Nanobody variants against an Oceanospirillales helix-turn-helix transcriptional regulator

The target was a helix-turn-helix transcriptional regulator from Oceanospirillales, possibly one domain of it: MANLSYKAFRKKALEREDVQAAMEEKAEFFALRRELIRMRQEAGMTQEDIAQAIGTQKTSICRLESANSKTLPSLGMLKKYAEATGHKLNITSSPV

Starting nanobody, numbered sequentially like the target: EVQLVESGGGVVQPGGSLRLSCAASGFSVSDNPMYWYRQAAGIERELIASILISGDTAYVDSVKGRFTISRDNSENTMYLQMNSLRAEDTGLYYCATVVRRGGRPTYVWGQGTLVTVSS

Predicted complex (target, then binder):
Amino acid sequence: MANLSYKAFRKKALEREDVQAAMEEKAEFFALRRELIRMRQEAGMTQEDIAQAIGTQKTSICRLESANSKTLPSLGMLKKYAEATGHKLNITSSPV
Amino acid sequence: EVQLVESGGGVVQPGGSLRLSCAASGFSVSDNPMYWYRQAAGIERELIASILISGDTAYVDSVKGRFTISRDNSENTMYLQMNSLRAEDTGLYYCATVVRRGGRPTYVWGQGTLVTVSS
């Protein structure tokens, strides 16, 4: 009886942990998307404006800003996006 | 104080050329992205040429090969060389940039210069 109760509790905890991990990964993509959109909107640029500014298609900008995008943007794309909106891309790391 | 002043607009015949200038003050043209926009009557303002901090340029298809964006850092001025002008190039031409003001990017526009291409 105790091991049945423990097994049910452990299964429930793992399911919550899996859901939290999926939500955190989705939140990371939302944060990147939100930052990109914020930079463009603060600069007063439309998606078409920034696509033209960096020499790409509007559909590429739409995908870059999409919450459901599965592909990581290239470093070159992020750098051009930042420059076009009046930002500089800086990359830093922290020890673990 | 950040300002952009366009000049060089005028009336030209089809096939003619004009060079637009965008004199900048309050920031450096070498440290900011610079843009040319065009607004024809009844149409929304369109970004037609860009030069990024890196020096990379881009053009809308309708002007590619005919228009050239450049900058002169010593005169703090951006240019648009317009060749093989057509009637559809008629419109107000604005220069624009994004500058930081108190850490916040701010889009700055000039007043515009009129280009009329008429036969």
């Amino acid at each position: 009886m105790a091991n049945l109760s423990y097994k049910a509790f452990r299964k429930k905890a793992l399911e919550r942990e899996d859901v939290q991990a999926a939500m955190e990964e989705k939140a990371e993509f939302f944060a990147l998307r939100r930052e990109l959109i914020r930079m463009r909107q603060e600069a007063g640029m439309t998606q078409e404006d920034i696509a033209q500014a960096i020499g790409t298609q509007k559909t590429s900008i739409c995908r870059l800003e999409s919450a459901n995008s599965k592909t990581l943007p290239s470093l070159g794309m992020l750098k051009k996006y930042a420059e076009a909106t009046g930002h500089k891309l800086n990359i830093t790391s922290s020890p673990v | 104080e950040v300002q952009l002043v366009e000049s060089g607009g005028g009336v030209v015949q089809p096939g003619g050329s004009l060079r637009l200038s965008c004199a900048a003050s309050g920031f450096s043209v070498s440290d900011n992205p610079m843009y040319w926009y065009r607004q024809a009557a009844g149409i929304e303002r369109e970004l037609i040429a860009s030069i990024l901090i890196s020096g990379d340029t881009a053009y809308v298809d309708s002007v590619k090969g005919r228009f050239t964006i450049s900058r002169d850092n010593s005169e703090n001025t951006m240019y648009l060389q317009m060749n093989s002008l057509r009637a559809e190039d008629t419109g107000l031409y604005y220069c624009a940039t994004v500058v930081r003001r108190g850490g916040r990017p701010t889009y700055v526009w000039g007043q515009g210069t009129l280009v009329t291409v008429s036969s």

All structures and binding effects here are computed estimates that would need confirming by experiment.

1. Taken together, Y35→R and Y107→F appeared to strongly disfavor predicted binding. In the starting nanobody, Y35 in CDR1 lay against target M45 and A53 and hydrogen-bonded to the backbone of target A84, while Y107 in CDR3 also leaned on M45. The variant could not be placed reliably. Putting a charge against that nonpolar patch was a plausible cause, although the substitutions were not separated. The starting nanobody remained the parent sequence.

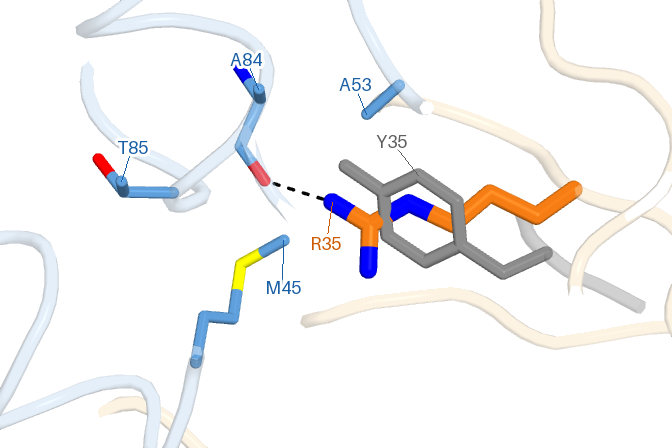
Y35→R with target M45, A53, A84 and T85, showing the old side chain in gray, the new one in orange and target residues in blue. Here and below, any dashes link polar atoms that lie close in one sampled model; some don't hold up in repeat predictions, and the text doesn't count them.

2. Our model estimated that S50→L sharply diminished binding. S50 in CDR2 had sat against target A53 and hydrogen-bonded to its backbone. Leucine has no hydroxyl and needs more room, so it probably both removed the bond and crowded the target helix. No dependable bound structure emerged, and the substitution was dropped.

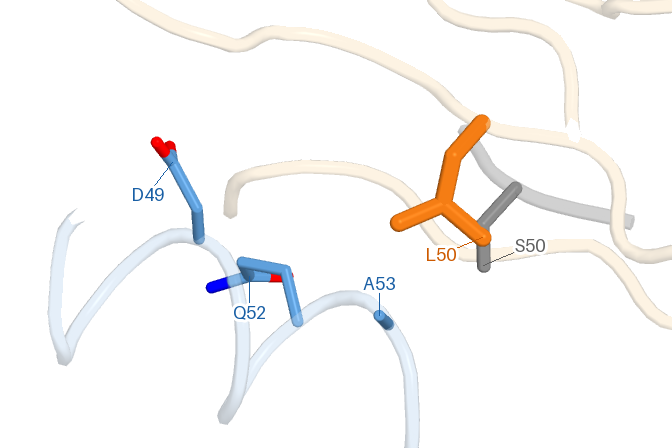
S50→L with target D49, Q52 and A53.

3. The predicted consequence of I53→T with P105→V was strengthened binding. Binder position 53 in CDR2 only grazed target E83 with either residue. In CDR3, P105 had rested on target H87, whereas V105 also reached target E42 and A43 and hydrogen-bonded to E42 through its own backbone. Valine has the backbone NH that proline lacks, which may explain that bond. Elsewhere, binder S54 gained a hydrogen bond to E83 and binder Y37 lost contact with target D49. Neither substitution could be credited alone, and both entered the parent sequence.

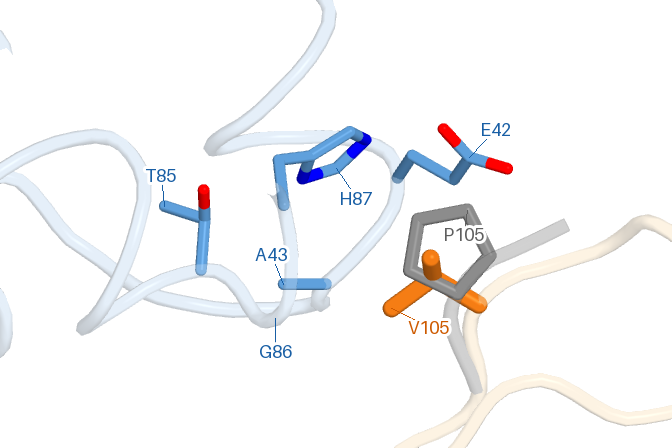
P105→V with target E42, A43 and H87.

4. For D56→N with V105→A, the direction of predicted binding was downward. Binder position 56 in CDR2 stayed at the fringe of target K80. A105 still touched target E42 but gave up valine's backbone hydrogen bond and its contacts with target A43 and H87. Since alanine also has a backbone NH, valine's larger side chain seemed to matter in seating the loop. Neither substitution was kept.

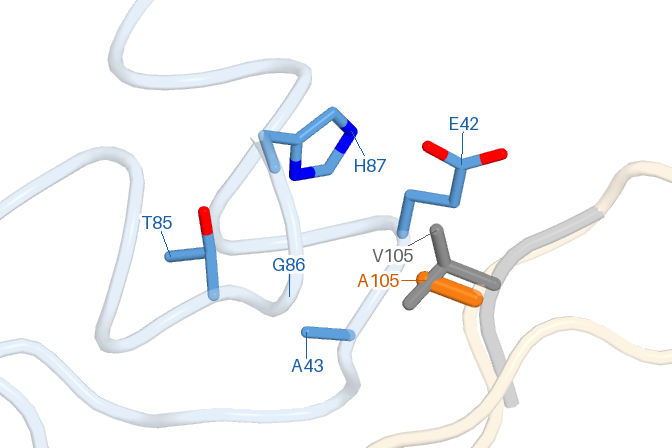
V105→A with target E42, A43 and H87.

5. As a pair, P33→Q and Y107→R appeared binding-neutral in the model. In CDR1, Q33 kept proline's contact with target A84 but not with target G86. Binder R107 stayed on target M45 and added a hydrogen bond to the backbone of target A43. Binder Y37 regained target D49 and binder R104 formed a salt bridge with target E42, while binder S54 lost its bond to target E83. Gains and losses may have cancelled, and the parent sequence stood.

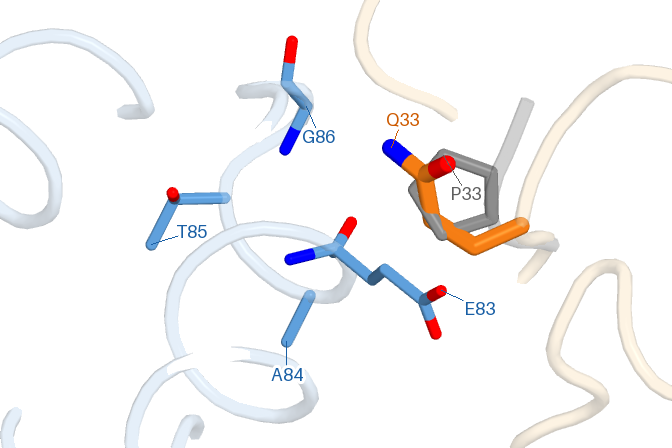
P33→Q with target E83, A84, T85 and G86.

6. Our model estimated that L52→N with V105→H greatly diminished binding. L52 in CDR2 had covered target K80 and A84, and binder V105 had fitted against target E42, A43 and H87. Both substitutions replaced an aliphatic side chain with a more polar one, so either could have spoiled the packing. The predicted placement was too uncertain to say more, and the design was set aside.

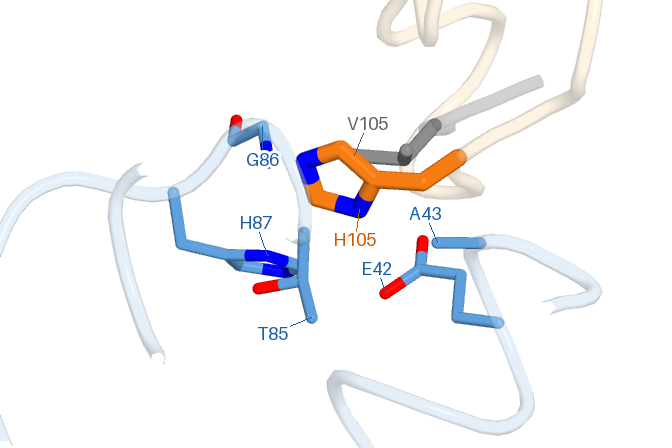
V105→H laid onto the earlier design's pose, with target E42, A43 and H87.

7. The computed consequence of T53→I with V98→A was weakened binding. Binder I53 made fuller contact with target E83 than threonine had. In CDR3, however, V98 had nestled against target A43, T85 and G86, and alanine scarcely reached them. An underfilled space at position 98 was the likelier explanation, and the parent sequence was retained.

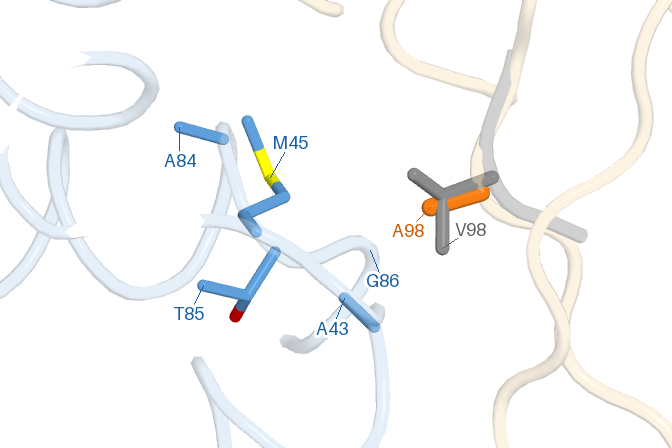
V98→A with target A43, T85 and G86.

8. With T53→I and V98→P, predicted binding moved upward. Binder P98 held on to target T85 and G86, though not A43. Binder I53 lay against target E83, and the backbones of I53 and S54 both hydrogen-bonded to it, replacing the earlier S54 bond. Binder Y37 recovered target D49, while binder L52 left target K80. This design differed from design 7 only at position 98, so proline was preferred to alanine, perhaps because its ring filled more space and stiffened the loop. Both substitutions joined the parent sequence.

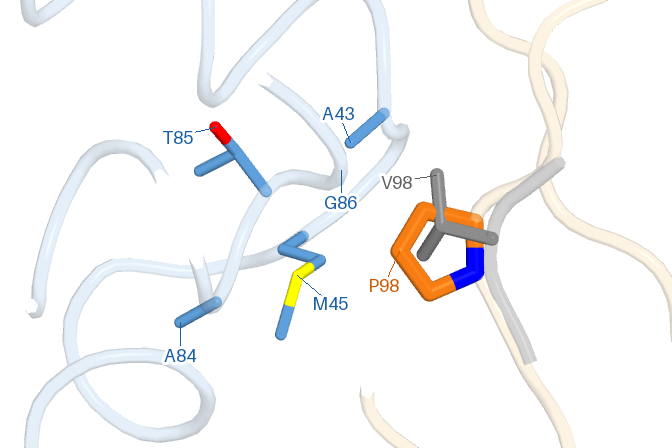
V98→P with target A43, T85 and G86.

9. Taken on its own, G103→N appeared to be neutral for predicted binding. This CDR3 position only skimmed target E42 before and after, so the added amide apparently had little to interact with. The parent sequence kept its glycine.

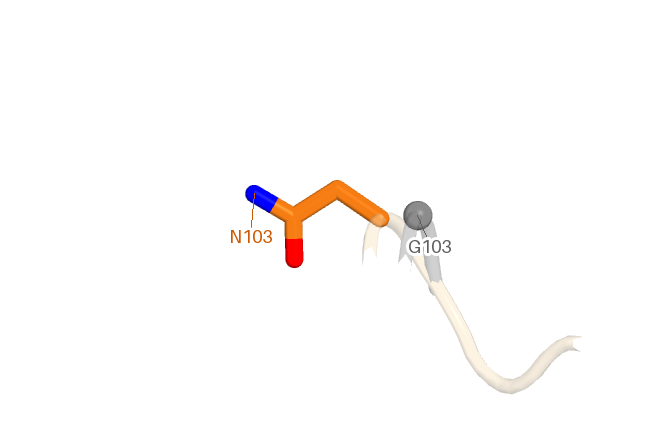
G103→N, with no target residue close enough to be drawn.

10. By our model's estimate, P33→L with L52→V severely diminished binding. Binder P33 had touched target A84, and binder L52 had lain across target E83 and A84. Leucine at 33 added bulk and removed a backbone constraint, while valine at 52 shortened the reach. Either might have upset the fit around A84, but there was no trustworthy complex to inspect. Both were discarded.

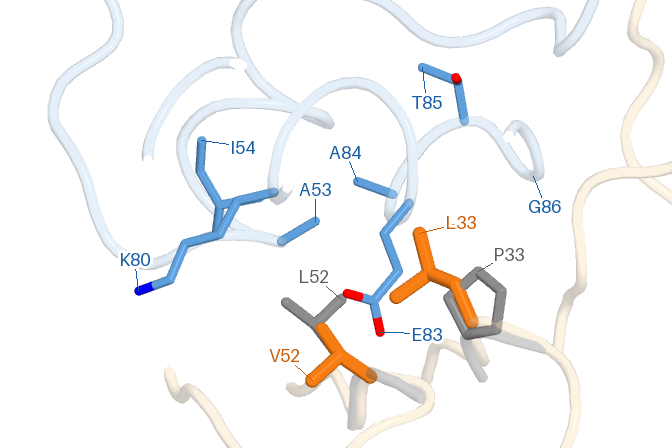
L52→V and P33→L laid onto the earlier design's pose, with target K80, E83, A84 and G86.

11. The predicted consequence of Y107→R was preserved binding. The binder's tyrosine had contacted target A43 and M45. Arginine kept only M45, and the backbone bond from binder S54 to target E83 disappeared. An aromatic ring thus seemed dispensable here, possibly because arginine's aliphatic stem could stand in for it. The parent sequence did not change.

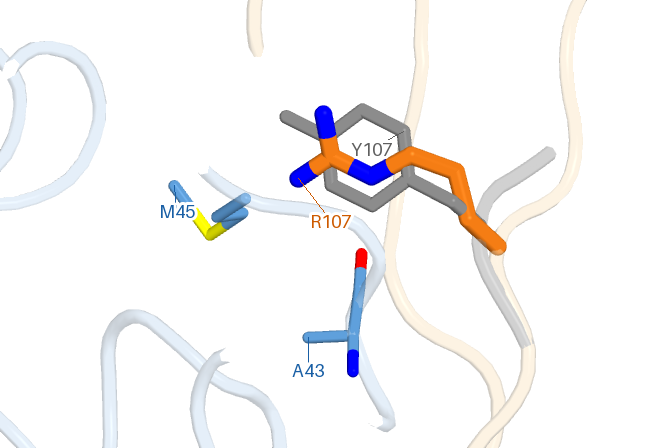
Y107→R with target A43 and M45.

12. For L52→I with Y107→F, the computed direction of binding was steeply downward. Binder F107 retained tyrosine's contacts with target A43 and M45. Binder I52, by contrast, lost leucine's hold on target E83 and A84 and merely brushed target A53 and K80. That pointed to position 52, without isolating it: isoleucine is about as hydrophobic as leucine, but it branches nearer the backbone and presents a different shape. The pair was not carried forward.

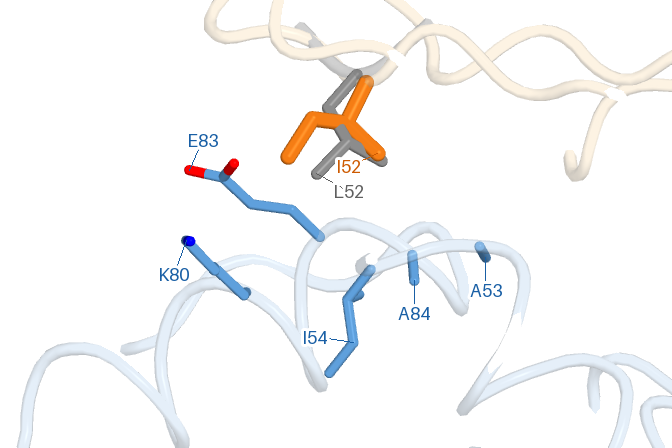
L52→I with target A53, K80, E83 and A84.

13. Taken together, Y35→F and R104→N appeared to heavily disfavor binding in the model. Binder F35 still met target A53 and A84, but lost target M45 and the hydrogen bond to the A84 backbone. Position 104 in CDR3 remained marginal to target E42. Binder P33 picked up target E83, while binder S54 lost its backbone bond to that residue. The missing tyrosine hydroxyl was the leading suspect, and the parent sequence stayed as it was.

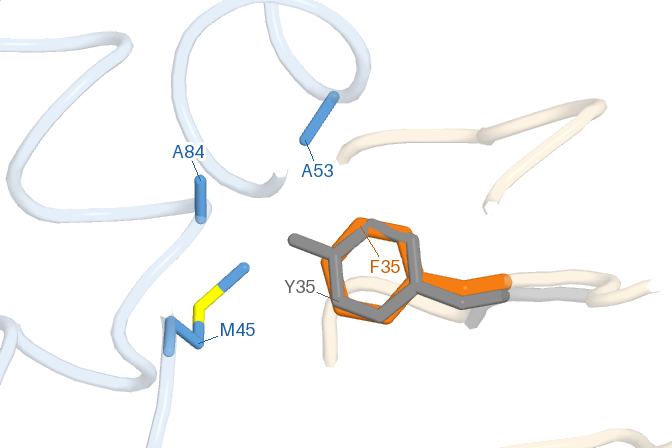
Y35→F with target M45, A53 and A84.

14. Our model estimated that Y59→D with T106→S did not appreciably change binding. Y59 in CDR2 had made only glancing contact with target Q52, and aspartate found no consistent partner. Position 106 in CDR3 hardly reached target E42 either way. Both sites seemed too peripheral to matter much, and neither substitution was adopted.

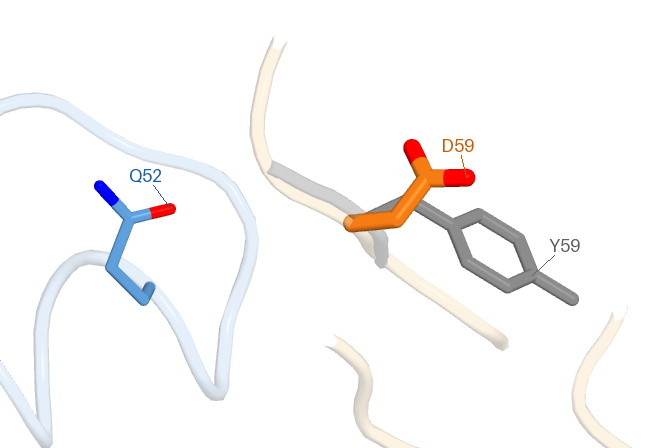
Y59→D with target Q52.

15. The modelled consequence of P33→Y with L52→W was much weaker binding. Binder P33 and L52 had converged on target A84, with L52 also against target E83. Two large aromatic rings probably could not fit so close to that helix, though the variant gave no convincing bound arrangement to check this against. The parent sequence was kept.

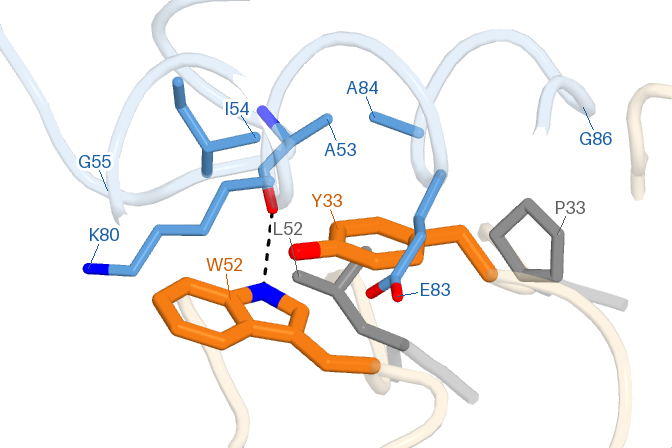
L52→W and P33→Y with target A53, K80, E83 and A84.

16. For I53→T, predicted binding showed no real movement. Binder T53 preserved isoleucine's packing and backbone hydrogen bond with target E83, and added a side-chain hydrogen bond to it. Such a bond may gain little when both partners must give up water to form it. Isoleucine stayed in the parent sequence.

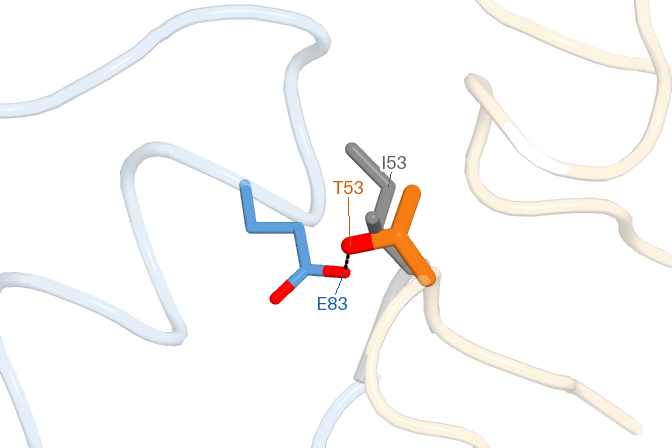
I53→T with target E83.

17. In combination, Y35→N and Y59→E appeared to strongly disfavor predicted binding. Binder N35 fell almost out of reach of target M45 and A53 and lost both the packing and the hydrogen bond at target A84. Binder S50 also lost its bond to the A53 backbone. Binder position 59 remained on the edge of target Q52 and had tolerated an acid in design 14, so the shortened side chain at 35 was probably responsible. Neither substitution was retained.

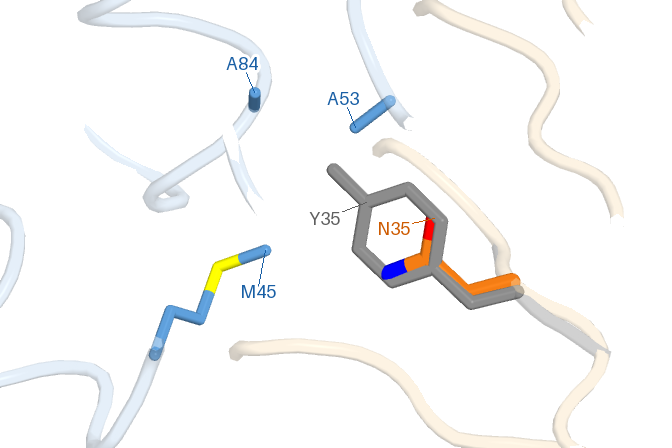
Y35→N with target M45, A53 and A84.

18. Our model estimated that Y107→K boosted binding. Binder K107 kept tyrosine's contact with target A43, let go of target M45 and hydrogen-bonded to the backbone of target G44. Lysine's flexible chain and terminal amine suit an exposed loop carbonyl. Arginine had brought no gain here, so geometry probably mattered more than positive charge alone. The substitution was carried forward.

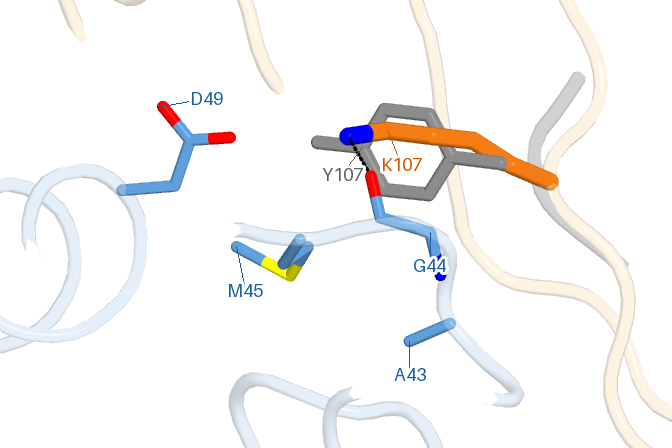
Y107→K with target A43, G44, M45 and D49.

The best overall was design 18: EVQLVESGGGVVQPGGSLRLSCAASGFSVSDNPMYWYRQAAGIERELIASILISGDTAYVDSVKGRFTISRDNSENTMYLQMNSLRAEDTGLYYCATPVRRGGRVTKVWGQGTLVTVSS

It differed from the start by V98→P, P105→V and Y107→K, all in CDR3, since position 53 had returned to isoleucine. Its predicted binding was far better than that of the starting nanobody, with moderate confidence in the modelled interface.

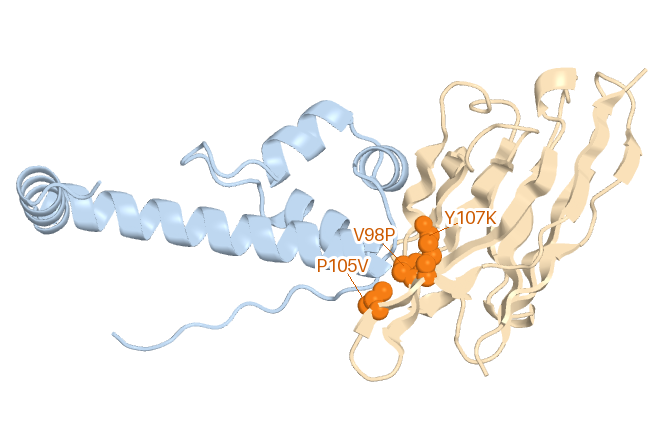
The whole final complex, with the target in pale blue, the binder in pale orange and side chains that differ from the start as orange spheres.

Against the target's helices, the predictions favored keeping binder Y35, whose ring met target M45 and A53 and whose hydroxyl reached the A84 backbone. They also favored a small hydrogen-bonding serine at binder position 50, and binder L52 and P33 against target A84. Framework residues Y37, L47 and V60 covered target D49 and Q52, while the backbone of binder residues 53 and 54 engaged target E83. In CDR3, the preferred residues were proline at 98 against target T85 and G86, valine at 105 against target E42, A43 and H87, and lysine at 107 reaching target G44. Binder R104 added a salt bridge to E42 in the final model.

The predictions disfavored leucine at binder position 50 and every design that replaced Y35 or L52, even conservatively, although those replacements always came with a second substitution. Designs with alanine at 98, or alanine or histidine at 105, also fell back, while the changes tried at 59, 103 and 106 offered no predicted gain.